Student: The target is the bacterial large ribosomal subunit protein uL6: MSRIGLTPVTLPAGVTLTDKGGEIEVKGPKGVLTVPVADGISLKVEDGVATLSRRDDSKPQRALHGLTRALLANAVHGVTEGYERVLRVVGTGYRAEAKGNALTLSVGYSHPVEFPLPEGISARVEDRNTTIILNGIDKQKIGQVAANLRAIRPPDAYKGKGIRYRDERISLKPGKAAGK

The starting minibinder is: PHPVSTRAVLREFLDQLDEDHEDYRDWFMRVFADDDGDGDDEITEEDLEVLAEGLKLVDPKLGRQLEELIRRHEQ

Co-folded model of the target and the binder:
């Protein structure tokens, strides 16, 4: 029996949960998120503590119970502290510029690539326009935006030129000392 | 029943999870590692189908991934 899905979620100050049947509205200082609730999973909120219960102890229910709890915890973190993702732009002459709600990427194409940011995601650039910092409250949305940015010019296998996650491990193909 | 097939489906599903789903990976691993290895508690094909349907309500992309993997391993 998994105990992790049964662990109560303590709600920080300023966080309100509203059960809307099949989803939970999570309201906090940084905004509002909606968390889908898996079938058979129910929410109870008492004295600033949220508890999720499952219909039975079947393996699918235990998995969905833990998943729903993880999504709820992510939403609570997002509306209080927020999420940040960092990407690097690697290569001579490669750079990023932030303009309002968009990024302009110079990454080796014949013209700059315009990348509009979806609602709820902001971006800034640092380190002479080689570091992109994304901020948002929705963990899945910020992850998708980061993946879409990387896909514009993924790191090449020889010199690692392109857009990469800061923590991405890149194996460079041998040729001549590619990864000094 | 196809106990080897269900293990292969789960292994491939977990391997396909990206870095943004690391928390999901840990939850799935703990649920399925909670199987004491006594065959009676092994996840069945029916359990995988129920899980896929439940995932489609919560994370439609993951639910469809699991559903497709189930179909591929039935072939």
């Amino acid at each position: 029996m998994s105990r992790i899905g049964l662990t109560p979620v303590t709600l920080p100050a300023g966080v309100t949960l509203t059960d809307k049947g099949g989803e939970i509205e999570v309201k906090g200082p940084k905004g509002v998120l909606t968390v889908p609730v898996a079938d058979g999973i129910s929410l109870k909120v008492e004295d600033g503590v949220a508890t999720l219960s499952r219909r039975d102890d079947s393996k699918p229910q235990r998995a969905l119970h833990g998943l729903t709890r993880a999504l709820l915890a992510n939403a609570v973190h997002g509306v209080t502290e927020g999420y940040e993702r960092v990407l690097r732009v690697v290569g001579t002459g490669y750079r990023a510029e932030a303009k309002g709600n968009a990024l302009t990427l110079s990454v080796g194409y014949s013209h700059p690539v315009e990348f509009p940011l979806p609602e709820g995601i902001s971006a800034r650039v640092e380190d002479r326009n080689t570091t992109i910092i994304l901020n948002g409250i929705d963990k899945q949305k910020i992850g998708q935006v980061a993946a879409n940015l990387r896909a514009i010019r993924p790191p090449d296998a020889y010199k690692g030129k392109g857009i990469r996650y800061r923590d991405e491990r890149i194996s460079l193909k041998p040729g001549k000392a590619a990864g000094k | 029943p196809h106990p080897v097939s269900t293990r292969a489906v789960l292994r491939e599903f977990l391997d396909q999870l990206d870095e943004d789903h690391e928390d999901y990976r840990d939850w799935f691993m703990r649920v399925f590692a909670d199987d004491d290895g006594d065959g009676d508690d092994e996840i069945t094909e029916e359990d995988l189908e129920v899980l896929a349907e439940g995932l489609k309500l919560v994370d439609p992309k993951l639910g469809r991934q699991l559903e497709e993997l189930i179909r591929r391993h039935e072939q």

Tutor: Every structure and binding outcome here is a computer prediction rather than a measurement.

Student: The first round is Leu57→Ala/Val58→Pro. In the binder's third helix, Leu57 grazes target Pro36, while Val58 rests against target Ala38 and Leu67. What happens?

Tutor: The pair is predicted to be neutral, so the starting design remains the parent, the best design so far. Ala57 still grazes Pro36, and Pro58 keeps Leu67 but loses Ala38. Binder Val31 also loses a backbone hydrogen bond to target Lys59. This end of the helix seems forgiving.

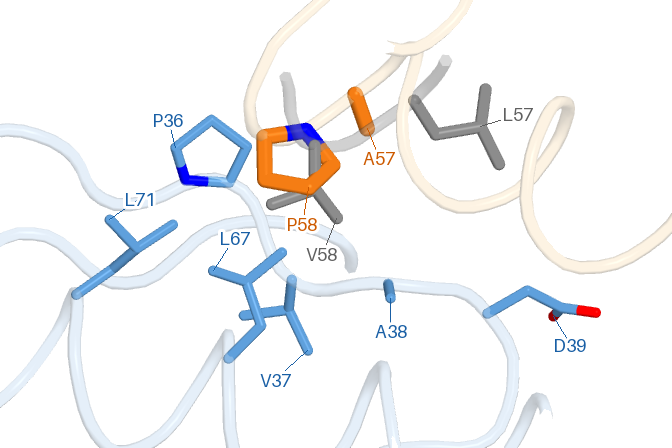
Leu57→Ala/Val58→Pro near target Pro36, Ala38 and Leu67, with old side chains gray, new ones orange and target residues blue. Only one of the repeated predictions is pictured each time, with dashes for its possible hydrogen bonds; some don't hold up in repeat predictions, and the text doesn't count them.

Student: What about Leu51→Lys? This leucine, also in the third helix, lies against target Pro60 and Leu64.

Tutor: It is predicted to be severely damaging and is dropped. No reliable bound structure emerges. Burying a charge against those nonpolar side chains is probably too costly.

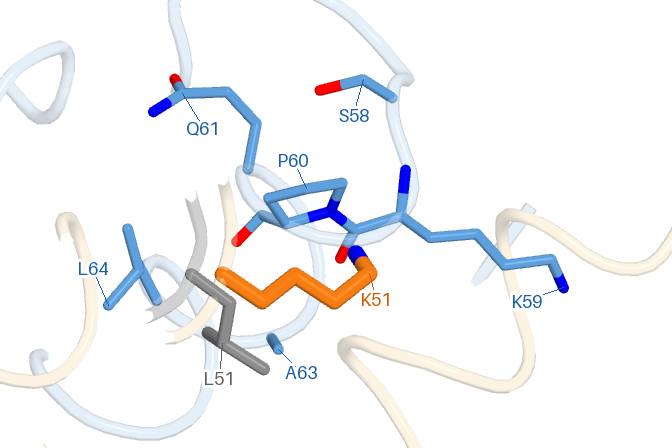
Leu51→Lys, overlaid on the parent's pose, near target Pro60, Ala63 and Leu64.

Student: Next is Phe32→Leu/Asp47→Pro. Phe32, in the second helix, touches target Lys59, and Asp47, in the third, touches target Pro60.

Tutor: The calculation strongly disfavors this, and the parent stays. The complex cannot be placed with confidence. Leucine may cover lysine's hydrocarbon stem less well, or proline may disturb the helix, but I cannot separate the two.

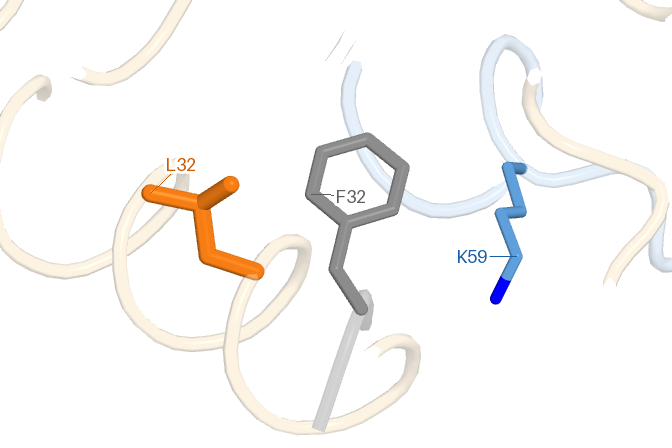
Phe32→Leu beside target Lys59.

Student: And Trp27→Val/Leu51→Phe? Trp27, in the second helix, covers target Ile4, Gly5 and Gly66, and Leu51 meets Pro60 and Leu64.

Tutor: This is a better predicted binder and becomes the parent. Val27 keeps Ile4 and Gly66, while Phe51 adds target Ala63 to leucine's contacts. Binder Phe28 gains target Leu67, Val58 gains Pro36 and His21 hydrogen-bonds to Gln140, though Leu55 leaves Leu64. Redistributing bulk may seat the helices better, but neither edit can take the credit alone.

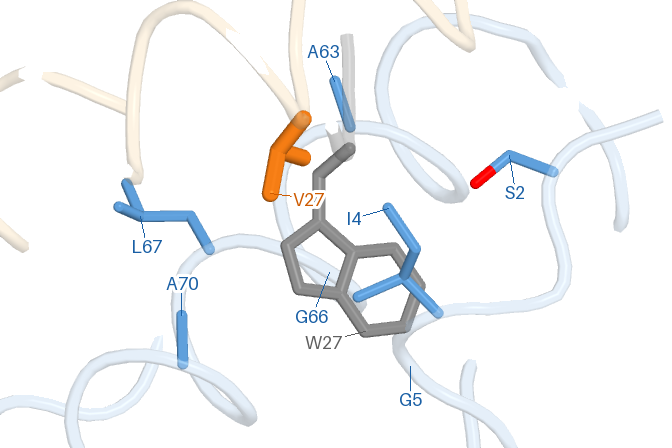
Trp27→Val near target Ile4, Gly5 and Gly66.

Student: What of Phe51→Tyr/Leu57→Val? Phe51 spans target Pro60, Ala63 and Leu64, and Leu57 only brushes Pro36.

Tutor: The edits are predicted to be tolerated, without displacing the parent. Tyr51 keeps Ala63 and Leu64 but loses Pro60, and Val57 skims target Pro36, Val37 and Ala38. Binder Phe28 loses its contacts, while Asp23 and Val27 gain others. An uncharged ring at 51 apparently fits with or without a hydroxyl.

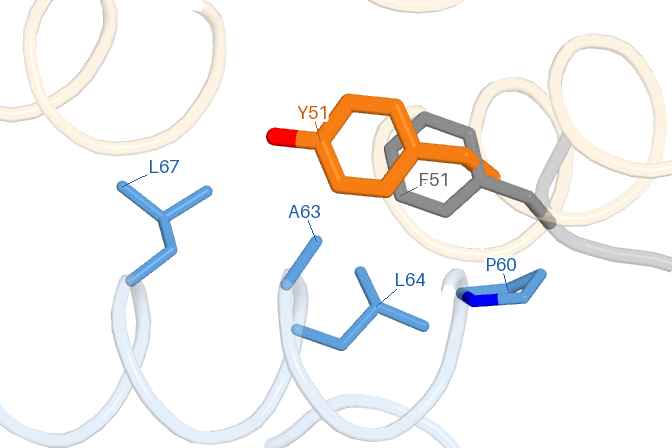
Phe51→Tyr near target Pro60, Ala63 and Leu64.

Student: How does Val31→Asp fare? This second-helix valine sits against target Lys59, Arg62 and Ala63.

Tutor: The variant is predicted to bind more weakly and is set aside. Asp31 forms a salt bridge with target Arg3 but gives up valine's packing, and binder Phe28 loses Ala63. Even among basic residues, nonpolar contact seems worth more here than a charge pair.

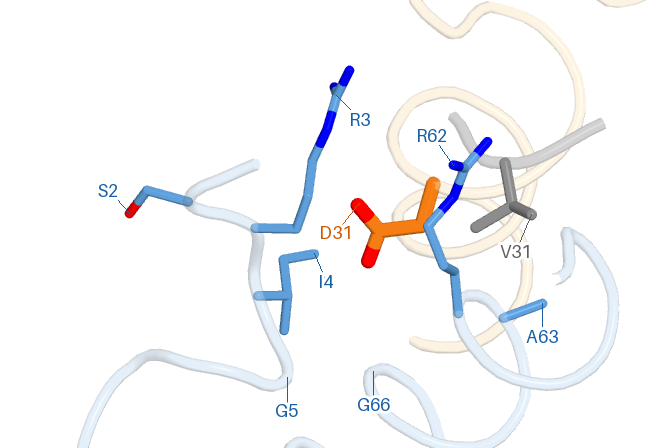
Val31→Asp near target Arg3, Arg62 and Ala63.

Student: Then comes Val58→Met. In this parent, Val58 touches target Pro36 and Ala38.

Tutor: Predicted binding is essentially unchanged, so valine stays. Methionine keeps those contacts and extends to target Leu67 and Thr68, while binder His21 loses its hydrogen bond to Gln140. There seems to be room here, but little reward for filling it.

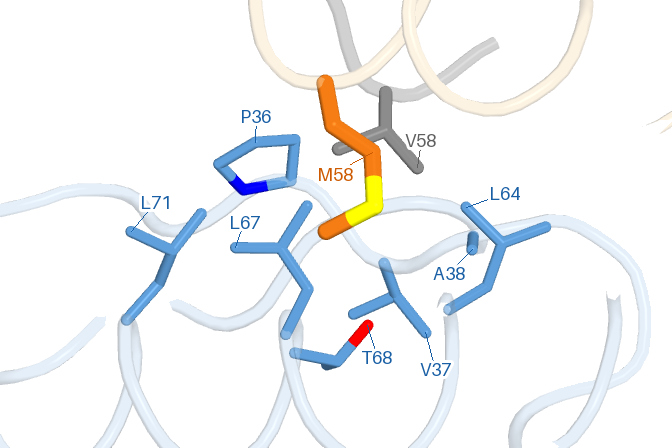
Val58→Met among target Pro36, Ala38, Leu67 and Thr68.

Student: What about Asp40→Ile, in a binder loop with no lasting target contact?

Tutor: It is predicted to be beneficial and is carried forward. Ile40 makes no lasting contact either. Neighboring Asp41 trades a backbone hydrogen bond with target Lys59 for a salt bridge, and binder Val58 loses Pro36. Removing a charge from this acidic loop may reposition it, though the contacts do not fully explain the gain.

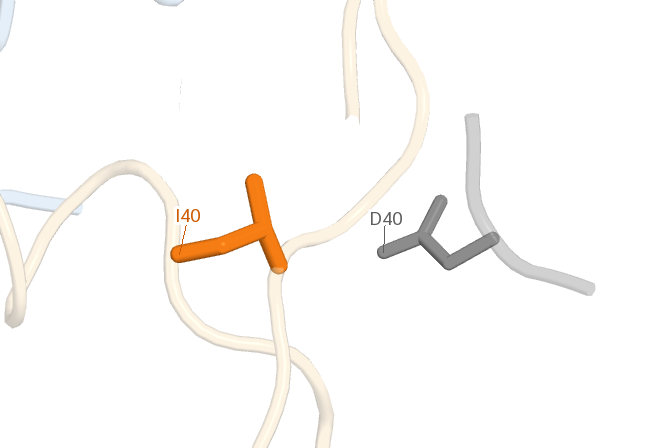
Asp40→Ile, with the earlier binder overlaid on the new pose and no target residue close enough to draw.

Student: Now Phe32→His/Leu55→Ser. Phe32 contacts target Lys59 and Ala63, while Leu55, in the third helix, lightly touches Leu64 and Leu67.

Tutor: The result is a far poorer predicted binder and is discarded. It has no dependable docked arrangement. Both edits make nonpolar positions more polar, which could weaken the interface or the binder's own core.

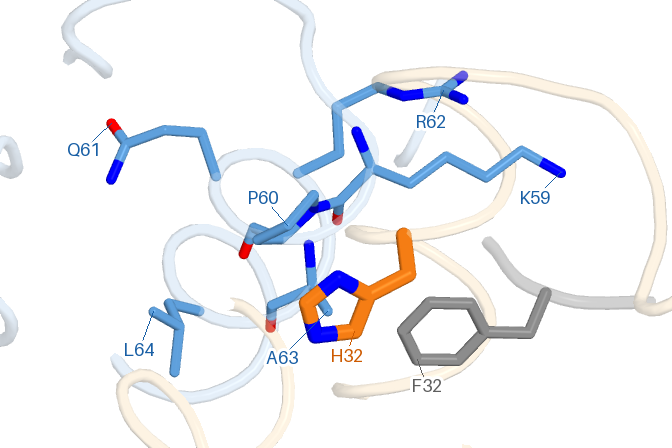
Phe32→His, overlaid on the parent's pose, near target Lys59 and Ala63.

Student: And Phe51→Arg, replacing the ring against target Pro60, Ala63 and Leu64?

Tutor: That is predicted to be highly deleterious, so phenylalanine stays. As with lysine, no trustworthy complex results. Since leucine, phenylalanine and tyrosine are all accommodated, positive charge is the likely problem.

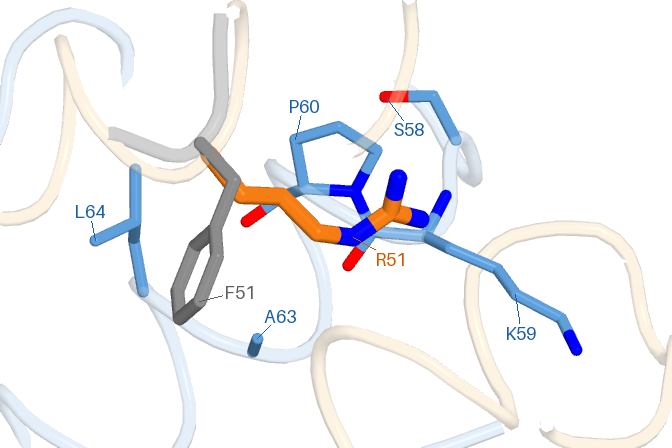
Phe51→Arg, overlaid on the parent's pose, near target Pro60, Ala63 and Leu64.

Student: Phe28→Tyr adds just a hydroxyl to a second-helix ring that lies against target Ala63 and Leu67. What does it do?

Tutor: The variant is predicted to bind much more weakly and is not kept. Its position on the target becomes uncertain. The hydroxyl may crowd a snug site or be buried without a hydrogen-bond partner.

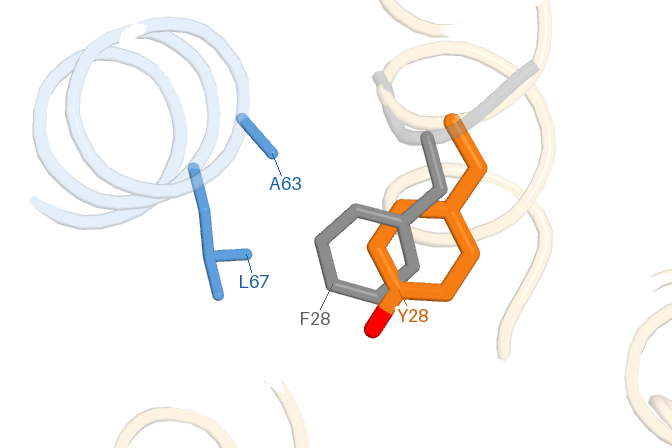
Phe28→Tyr beside target Ala63 and Leu67.

Student: Next is Asp20→Tyr/Leu57→Ile. Asp20, in a loop, touches target Gly143, and Leu57 brushes Pro36 and Asp39.

Tutor: The pair is predicted to be advantageous and becomes the parent. Tyr20 lies along target Gly143, Gln144 and Ala147, with a hydrogen bond to Gln144 and a backbone one to Gln140. Ile57 settles against Ala38. Binder Glu19 now hydrogen-bonds to target Tyr165, although Tyr24 loses its hydrogen bond to Gln140. Small glycine and alanine plausibly leave a shelf for a ring, but the two edits share the credit.

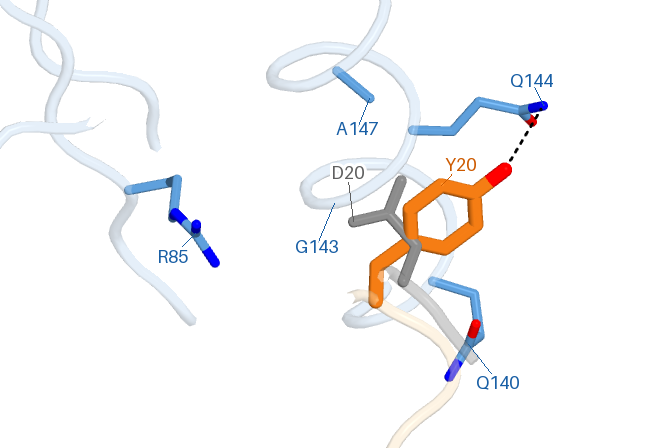
Asp20→Tyr near target Gln140, Gly143, Gln144 and Ala147.

Student: What about Asp41→Gly/Ile43→Pro? Both are loop residues: Asp41 forms the salt bridge with target Lys59, which Ile43 only grazes.

Tutor: This is strongly disfavored by the calculation and is dropped. Gly41 loses the salt bridge, while Pro43 still grazes Lys59. Farther off, binder Tyr20 and Tyr24 lose interactions with Gln140, and Phe28 loses Ala63. An altered loop may shift the whole binder.

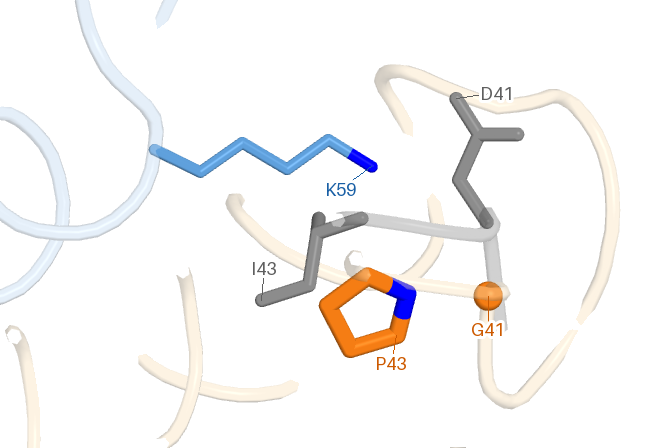
Asp41→Gly/Ile43→Pro near target Lys59.

Student: And Ile43→Pro/Asp59→Asn? Ile43 grazes target Lys59, and the binder's Asp59, in a loop, has no steady target contact in this parent.

Tutor: Predicted binding is much weaker, and the parent stands. Neither new residue holds a target contact, and binder Val58 loses Ala38 while Arg30 gains Ile4. Proline is common to this round and the previous one, so I suspect it distorts the loop, though it is not tested alone.

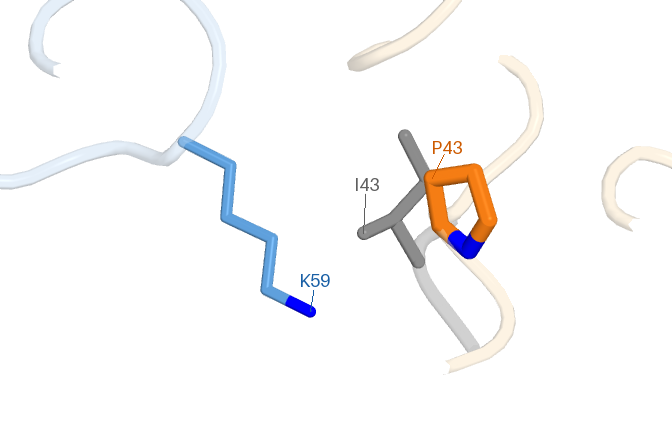
Ile43→Pro near target Lys59.

Student: Then Glu19→Asp/Tyr24→Trp. Glu19, in a loop, touches and hydrogen-bonds to target Tyr165. Tyr24, in the second helix, meets target Leu67, Leu71 and Gln140.

Tutor: The combination is predicted to be very damaging and is rejected. Asp19 loses Tyr165, probably because it is shorter. Trp24 keeps tyrosine's partners, but binder Tyr20 loses its backbone hydrogen bond, Phe28 loses Ala63 and Val31 loses Lys59. The larger ring may be pushing the binder out of place, and either edit could be responsible.

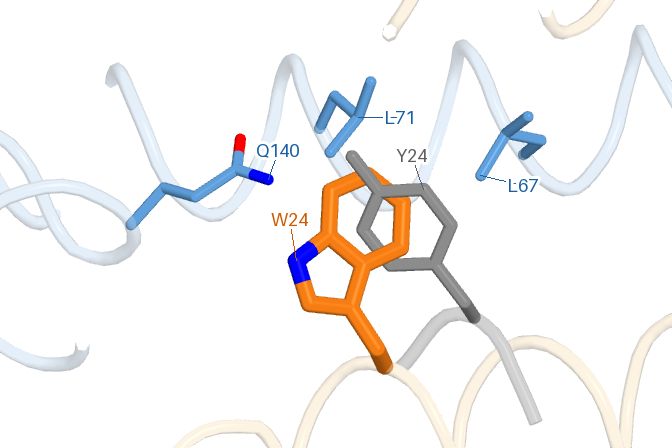
Tyr24→Trp among target Leu67, Leu71 and Gln140.

Student: What does Ile43→Ala do alone, given isoleucine's faint contact with target Lys59?

Tutor: It gives a poorer predicted binder, so isoleucine is retained. Ala43 still grazes Lys59, but the Asp41 salt bridge disappears, and binder Tyr24 and Phe28 lose Gln140 and Ala63, respectively. Isoleucine probably braces the binder itself, which would also fit the proline results.

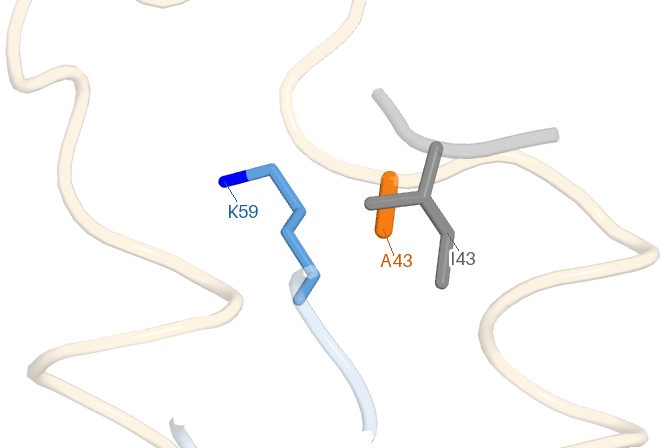
Ile43→Ala near target Lys59.

Student: How about Tyr20→His/Val58→Phe? Tyr20 engages target Gln140, Gly143, Gln144 and Ala147, and Val58 touches Ala38 and Leu67.

Tutor: The calculation disfavors it heavily, leaving the parent in place. His20 retains only the hydrogen bond to Gln144, while Phe58 adds target Pro36, Thr68 and Leu71. Methionine's similar reach was neutral, so losing tyrosine's packing is a plausible cause, but a rigid ring at 58 could also be too bulky.

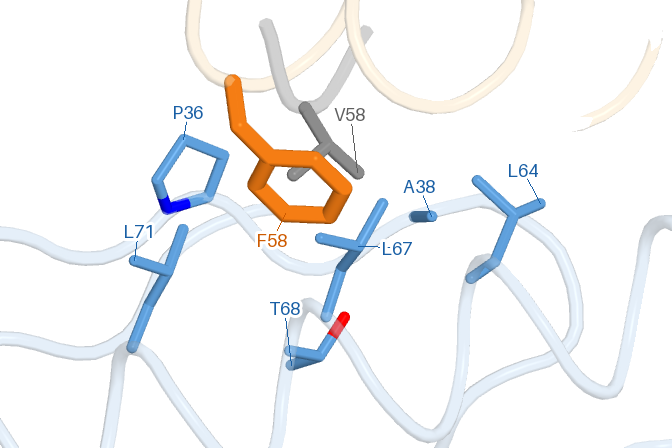
Val58→Phe among target Pro36, Ala38, Leu67, Thr68 and Leu71.

Student: And Asp41→Glu/Ile57→Gln? Asp41 pairs with target Lys59, and Ile57 rests against Ala38.

Tutor: The effect is predicted to be neutral, and the parent is kept. Glu41 preserves the salt bridge, Gln57 hydrogen-bonds to the backbone of target Asp39, and binder Val31 regains its backbone hydrogen bond to Lys59. Either acid apparently reaches the lysine, and a polar contact at 57 may stand in for a nonpolar one.

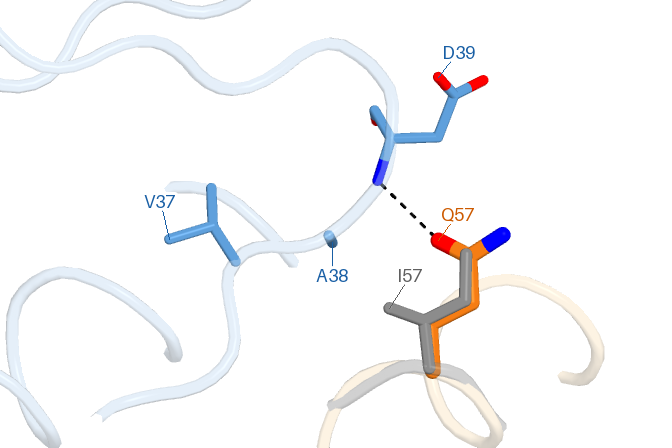
Ile57→Gln near target Val37, Ala38 and Asp39.

Student: Which design is best overall?

Tutor: The one carrying Asp20→Tyr/Trp27→Val/Asp40→Ile/Leu51→Phe/Leu57→Ile. It is predicted to bind far more tightly than the start, with a confidently modelled interface. Its sequence is: PHPVSTRAVLREFLDQLDEYHEDYRDVFMRVFADDDGDGIDEITEEDLEVFAEGLKIVDPKLGRQLEELIRRHEQ

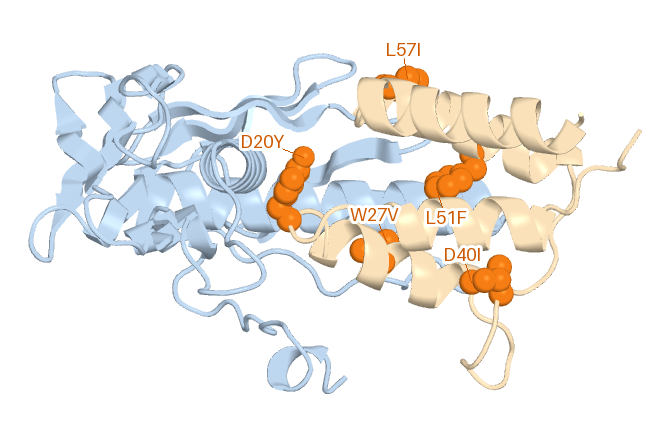
The final complex, with the target pale blue, the binder pale orange and side chains that differ from the start as orange spheres.

Student: So what does this target want from a binder?

Tutor: The predictions favor nonpolar coverage of the target helix bearing Pro60, Ala63, Leu64 and Leu67. Binder Val27, Phe28, Val31, Phe32 and an uncharged ring at 51 supply it. Alongside, they favor keeping Tyr24 against target Leu67 and Leu71, Tyr20 along Gly143 to Ala147, and Glu19 within reach of Tyr165.

Charge appears best placed at the rim, where binder Asp23 pairs with target Lys139 and an acid at 41 with Lys59. Ile40 and Ile43 are favored despite little or no target contact, while positions 57 and 58 accept some variety.

The predictions argue against positive charge at 51, aspartate at 31, a hydroxyl on the ring at 28 and shrinking Ile43. Proline at 43 and replacements for Phe32 also look risky, though these appear only in paired edits.